# Designing a nanobody against an AbiEii/AbiGii toxin family protein

Target, a bacterial nucleotidyl transferase of the AbiEii/AbiGii toxin family: MLNQYLIEKMARDQKIAPLNIIREYLEIETLSQLSKTGLSADVIFYGGTALRLAYGSFRYSEDLDFLLVRKRKSNINDLEKAMMAVALENQGVSVEEVIEKRQTIFGLLHIKNPILKHAIRIKIEISKKKNGIKSENVLLFSPASNKEVIFPVATMASLHWLKAKAMRAREMPRDWFDYWYLCQKLRMEKEKKIKFPFAKQEFSRELKRWLPQDKWKIITNVIKFYANGKN

Starting nanobody binder, numbered sequentially along its chain: QVKLQESGGGLVQPGGSLRLSCASSVPISSFFLMGWYRQAPGKQRELVAGIFSRGTAAYADSVKGRFTISRDDAKNTVFLQMNSLTTEDTAVYYCNANGRTDGRYRQYWGQGTQVTVSS

All structures and outcomes here are computed predictions, not experimental measurements.

## Candidate 1

Problem: Are p.Phe32Tyr in the binder's CDR1 and p.Phe52Ile and p.Arg54Tyr in CDR2 together predicted to strengthen or weaken binding?

Solution: They are predicted to weaken it greatly, so the starting design remains the reference. Originally, Phe32 lies against target Val95, Glu96 and Glu97, Phe52 covers target Glu80, Met84 and Val95, and Arg54 forms a salt bridge with that Glu80. The variant cannot be placed reliably, and no single substitution can be blamed.

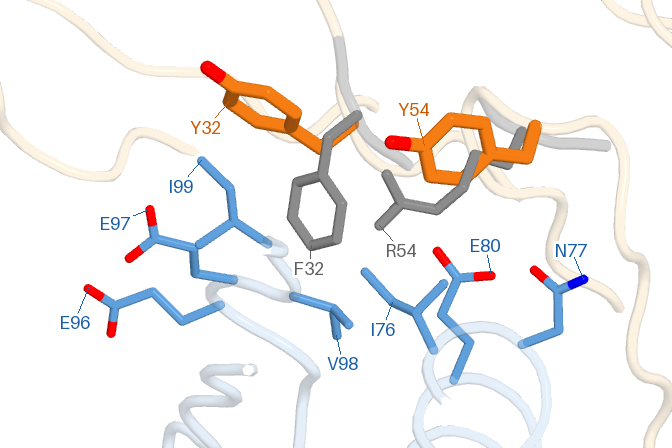
p.Phe32Tyr and p.Arg54Tyr overlaid on the earlier pose near target Glu80, Glu96 and Glu97, with old side chains gray, new ones orange and target residues blue. Dashes in these pictures mark polar contacts in a single prediction; the description keeps to bonds found in a majority of the models.

## Candidate 2

Problem: Which is expected to bind more tightly, the CDR3 variant p.Tyr105Ala or the reference?

Solution: The variant, which becomes the reference. Tyr105 rests against target Glu96 and His110, whereas alanine reaches only Glu96. Binder Arg100 also loses its salt bridge to target Glu96. The ring appears dispensable, but these losses do not explain the gain.

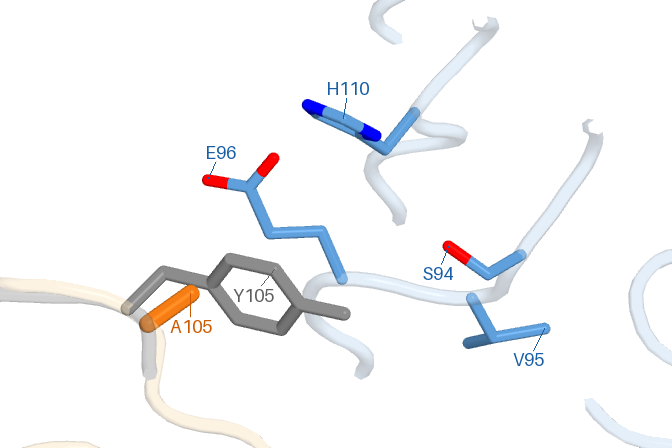
p.Tyr105Ala beside target Glu96 and His110.

## Candidate 3

Problem: The CDR2 variant p.Thr56Glu and the reference are predicted to bind about equally. True or false?

Solution: True, and the reference stays. Thr56 hydrogen-bonds to target Glu80 and leans on Lys81, while glutamate forms a salt bridge with that lysine instead. Other contacts come and go, and the exchange of polar interactions seems to balance out.

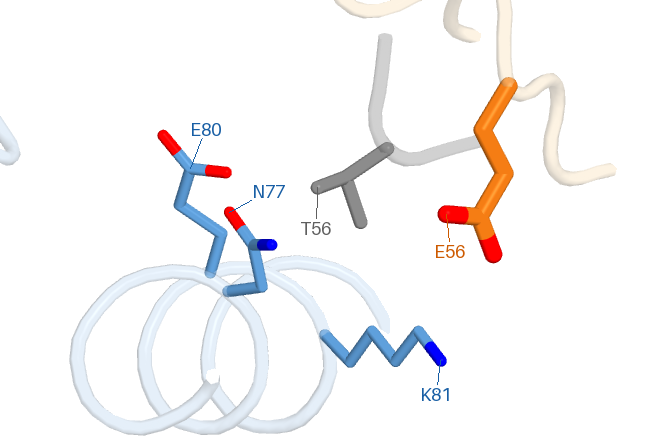
p.Thr56Glu beside target Glu80 and Lys81.

## Candidate 4

Problem: Do p.Ser53Lys in CDR2 and p.Arg100Tyr and p.Arg106Tyr in CDR3 strengthen or weaken predicted binding?

Solution: They weaken it and are dropped. Binder positions 53 and 106 have no lasting target contact before or after. Tyr100 offers target Glu97 a hydrogen bond in place of arginine's salt bridge. Losing that charge pair is a plausible cause, though it is not tested alone.

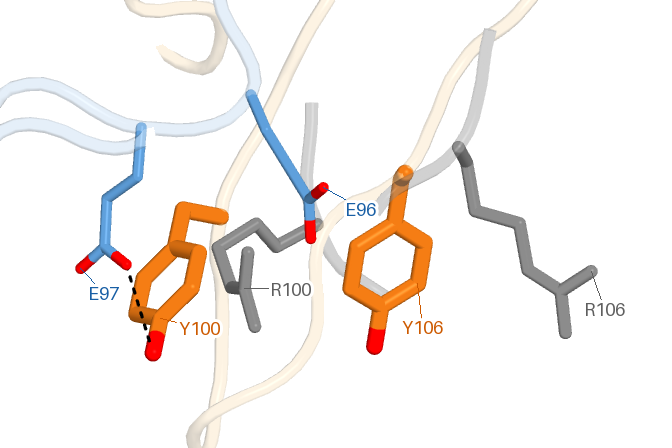
p.Arg100Tyr and p.Arg106Tyr, shown with target Glu96 and Glu97.

## Candidate 5

Problem: Which should bind more tightly, the reference or a variant with p.Phe32Asn (CDR1), p.Tyr59Met (CDR2) and p.Arg100His (CDR3)?

Solution: The reference, by prediction. Asn32 only brushes the target strand that phenylalanine covers from Val95 to Glu97. Histidine, usually uncharged, still meets target Glu97 but forms no salt bridge. Either residue at binder position 59 just grazes target Leu88. The lost ring, the lost charge or both may be responsible.

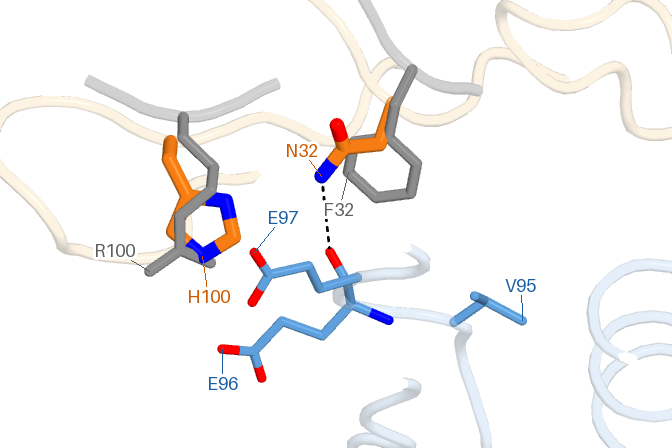
p.Phe32Asn and p.Arg100His beside target Val95, Glu96 and Glu97.

## Candidate 6

Problem: The CDR2 variant p.Ala58Gly is predicted to bind about as well as the reference. True or false?

Solution: False; predicted binding improves, and the substitution is carried forward. Alanine's methyl group sits against target Met84, while glycine only skims Met84 and Leu88. Extra room or backbone freedom might help the binder settle against this helix, but the contacts alone give no explanation.

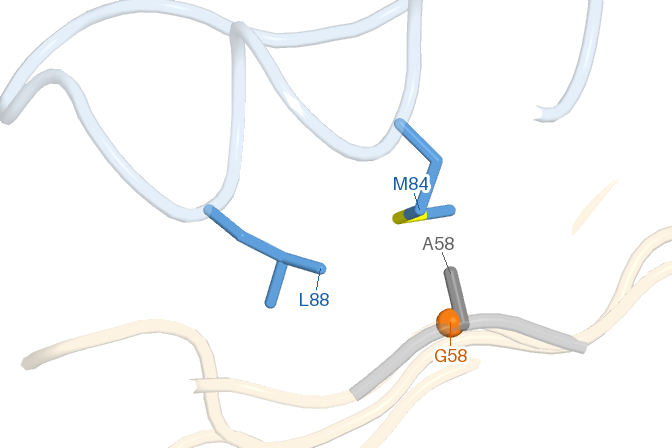
p.Ala58Gly beside target Met84 and Leu88.

## Candidate 7

Problem: Is p.Phe52Leu in CDR2 predicted to strengthen or weaken binding?

Solution: It is predicted to weaken it sharply, so Phe52 stays. The ring spans Glu80 and Met84 on the target's helix and Val95 on its strand. Leucine keeps the helix contacts but misses Val95, suggesting that hydrophobicity is insufficient without the ring's reach.

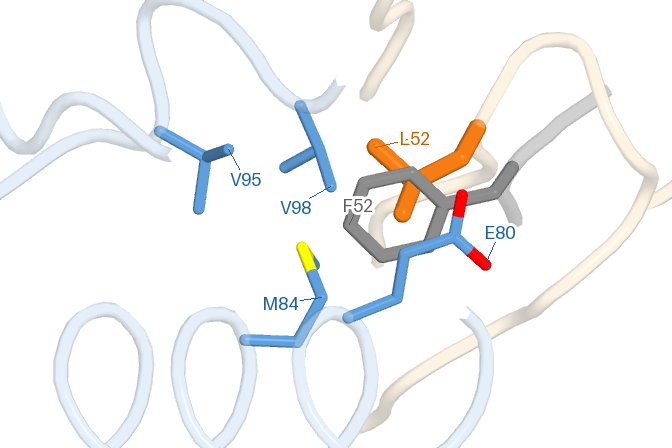
p.Phe52Leu among target Glu80, Met84 and Val95.

## Candidate 8

Problem: Between the p.Phe52Tyr variant and the reference, which has the tighter modelled binding?

Solution: The reference, by a wide margin. Tyrosine adds a hydrogen bond to the backbone of target Glu80 but, like leucine, loses target Val95. Binder Arg45 also loses its backbone hydrogen bond to target Gln91. The hydroxyl may push the ring out of a snug, largely nonpolar site.

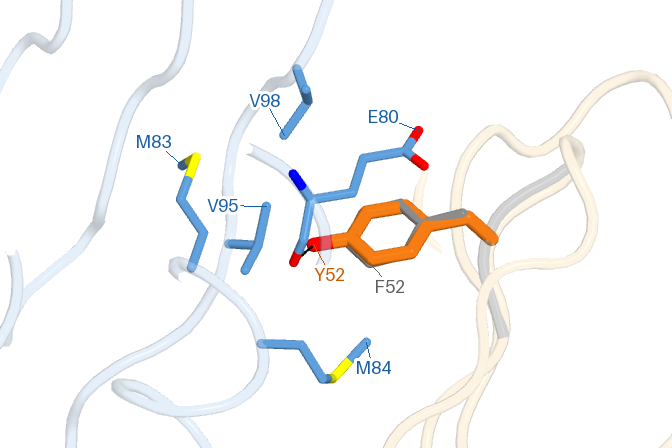
p.Phe52Tyr among target Glu80, Met84 and Val95.

## Candidate 9

Problem: The CDR2 variant p.Arg54Val matches the reference in predicted binding. True or false?

Solution: False; it is predicted to bind far worse and is discarded. Arg54 lies along target Ile76 and pairs its charge with Glu80. Short, neutral valine does neither, only glancing off target Asn77 and Glu80, and binder Thr56 loosens against the same helix. Length and charge probably both matter.

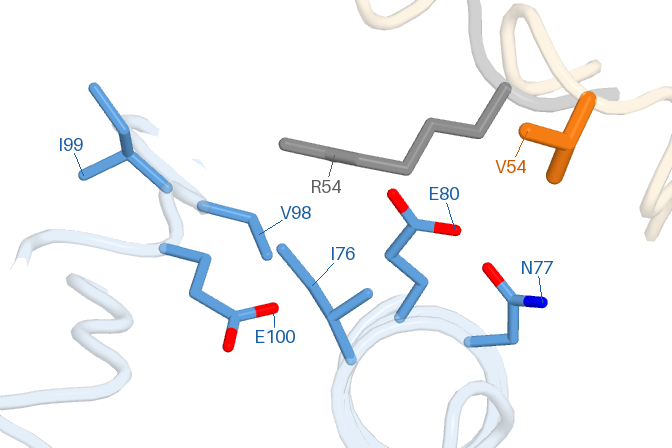
p.Arg54Val near target Ile76, Asn77 and Glu80.

## Candidate 10

Problem: Does p.Gly50Met in CDR2 strengthen or weaken predicted binding?

Solution: It weakens it, so glycine stays. Methionine presses against target Met84, which glycine hardly reaches, but binder Leu33 loses its own contact with that residue. The added side chain seems to displace a useful neighbor.

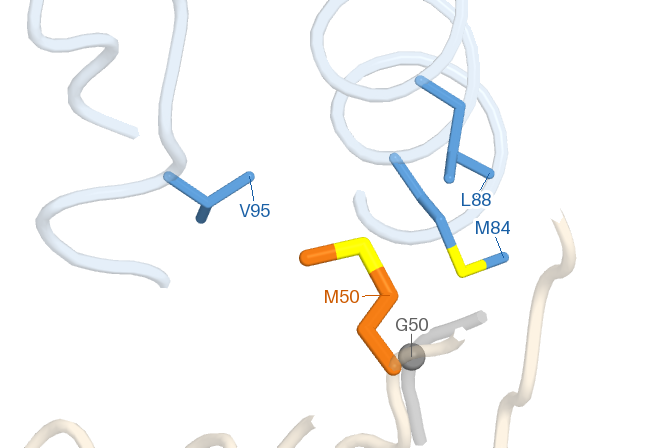
p.Gly50Met near target Met84, Leu88 and Val95.

## Candidate 11

Problem: Which is predicted to bind more tightly, the CDR3 variant p.Gln107Tyr or the reference?

Solution: Neither; they look equivalent, and the reference stands. Glutamine lightly touches target Ser94, and tyrosine adds equally faint contacts with Glu96 and His110. Binder Asn98 gains a hydrogen bond to the backbone of target Val95, without evident benefit. Position 107 appears peripheral.

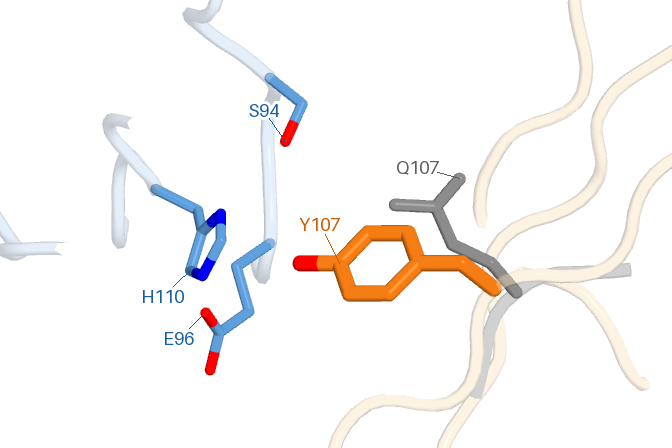
p.Gln107Tyr near target Ser94, Glu96 and His110.

## Candidate 12

Problem: Combining p.Phe32Leu (CDR1), p.Arg54Leu (CDR2) and p.Asn98Val (CDR3) leaves predicted binding about the same. True or false?

Solution: False; it falls, and the reference is kept. Leu32 trades target Glu96 for Val98, and binder position 98 stays in marginal contact. Leu54 gives up target Ile76 and the Glu80 salt bridge. That echoes candidate 9, although the other substitutions may contribute.

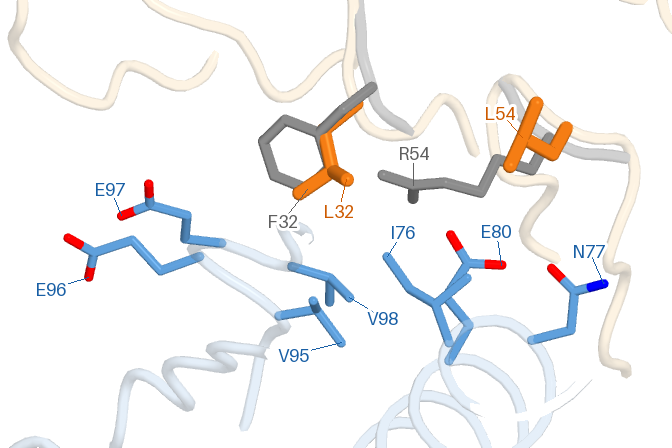
p.Phe32Leu and p.Arg54Leu near target Ile76, Glu80, Glu97 and Val98.

## Candidate 13

Problem: Are p.Gly50Arg, p.Phe52Leu and p.Arg54Thr, all in CDR2, predicted to strengthen or weaken binding?

Solution: They are predicted to weaken it severely and are dropped. No dependable binding arrangement emerges, so the new contacts are unknown. Leu52 is already costly alone, and adding bulk near target Met84 while removing the charge that pairs with target Glu80 may compound the problem.

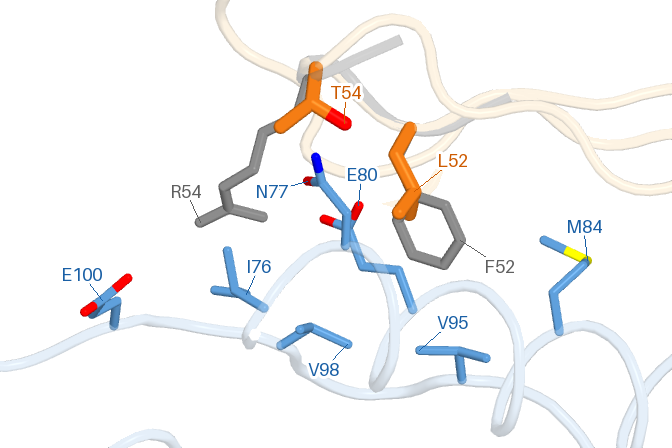
p.Arg54Thr and p.Phe52Leu overlaid on the earlier pose near target Glu80, Met84 and Val95.

## Candidate 14

Problem: Which is expected to bind more tightly, the reference or a variant with p.Gly99Ala, p.Arg100Lys and p.Arg104Glu in CDR3?

Solution: The variant, which becomes the reference with all three substitutions. Arg100 forms a salt bridge with target Glu97 only, while lysine engages both Glu96 and Glu97. Binder positions 99 and 104 make no persistent target contact in either design. The extra charge pair may help, but indirect effects on the loop cannot be excluded.

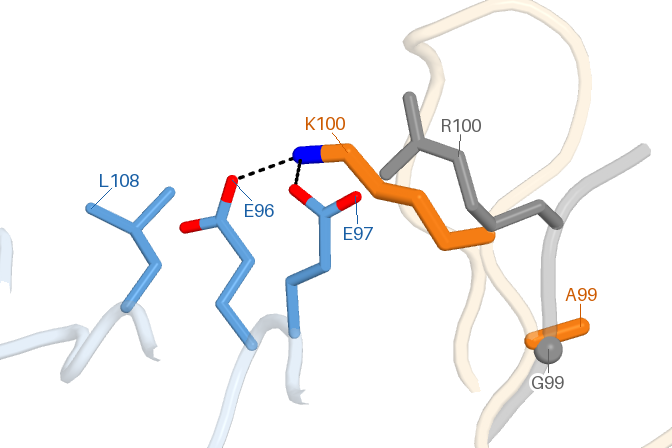
p.Arg100Lys and p.Gly99Ala near target Glu96 and Glu97.

## Candidate 15

Problem: The CDR2 variant p.Gly50Phe and the reference have similar predicted binding. True or false?

Solution: False; the variant is predicted to bind much worse, and glycine stays. The ring makes firmer contact with target Met84, but binder Leu33, Arg45 and Leu47 lose their contacts with target Val95, Gln91 and Ala87, respectively. As with methionine, bulk here seems to crowd the interface.

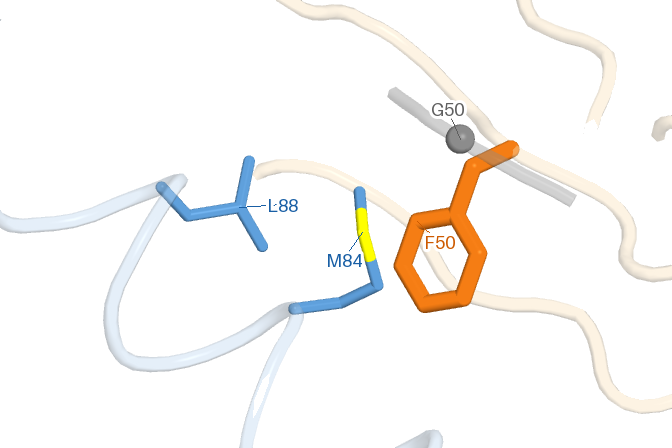
p.Gly50Phe beside target Met84 and Leu88.

## Candidate 16

Problem: Do p.Leu33Ile (CDR1), p.Ile51Leu (CDR2) and p.Lys100Thr (CDR3) strengthen or weaken predicted binding?

Solution: They weaken it greatly, and the reference holds. Ile33 keeps target Met84 but loses Val95, and Leu51 adds only a faint touch on that methionine. Thr100 forfeits both salt bridges to target Glu96 and Glu97. Poorer nonpolar fit and lost charge could each contribute.

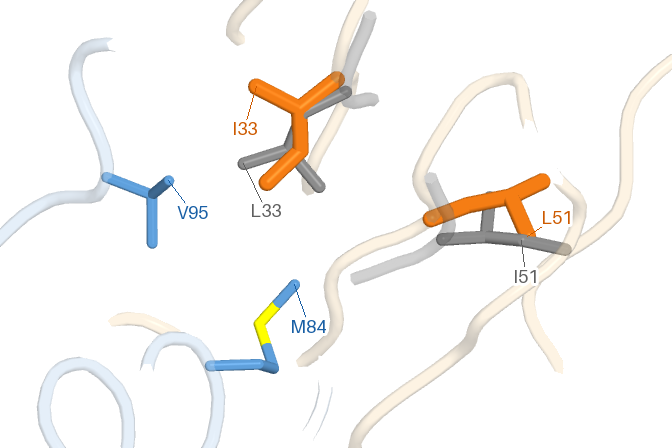
p.Leu33Ile and p.Ile51Leu near target Met84 and Val95.

## What this target wants

The best design is candidate 14, predicted to bind far better than the start. It carries p.Ala58Gly, p.Gly99Ala, p.Arg100Lys, p.Arg104Glu and p.Tyr105Ala.

Final sequence: QVKLQESGGGLVQPGGSLRLSCASSVPISSFFLMGWYRQAPGKQRELVAGIFSRGTAGYADSVKGRFTISRDDAKNTVFLQMNSLTTEDTAVYYCNANAKTDGEARQYWGQGTQVTVSS

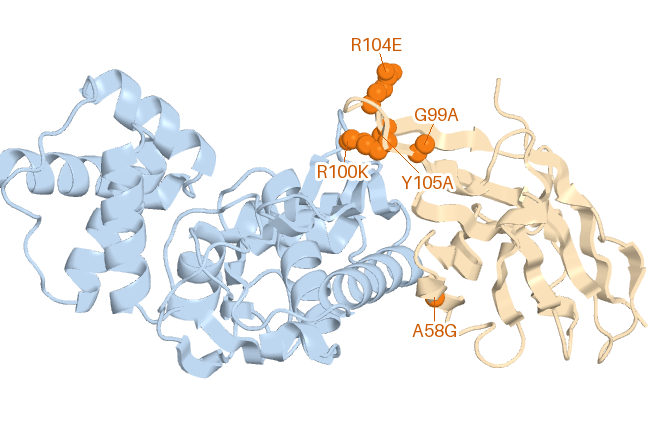
The final complex, with the target pale blue, the binder pale orange and side chains that differ from the start as orange spheres.

The predictions favor a close nonpolar fit around target Met84 and Val95, supplied by binder Phe52 and Leu33, with Phe32 along the neighboring strand. Framework Leu47 and Arg45 extend the interface to target Ala87, Leu88 and Gln91, though neither is varied.

They also favor long, positive side chains facing the target's glutamates: Arg54 for Glu80, and Lys100 for Glu96 and Glu97. The evidence for position 100 comes only from combined substitutions. Small residues suit binder positions 50, 58 and 105, while 56 and 107 each tolerate the alternative tried.

The changes to avoid, by these predictions, are bulk at binder position 50, leucine or tyrosine in place of Phe52, and neutral residues at 54 or, probably, 100.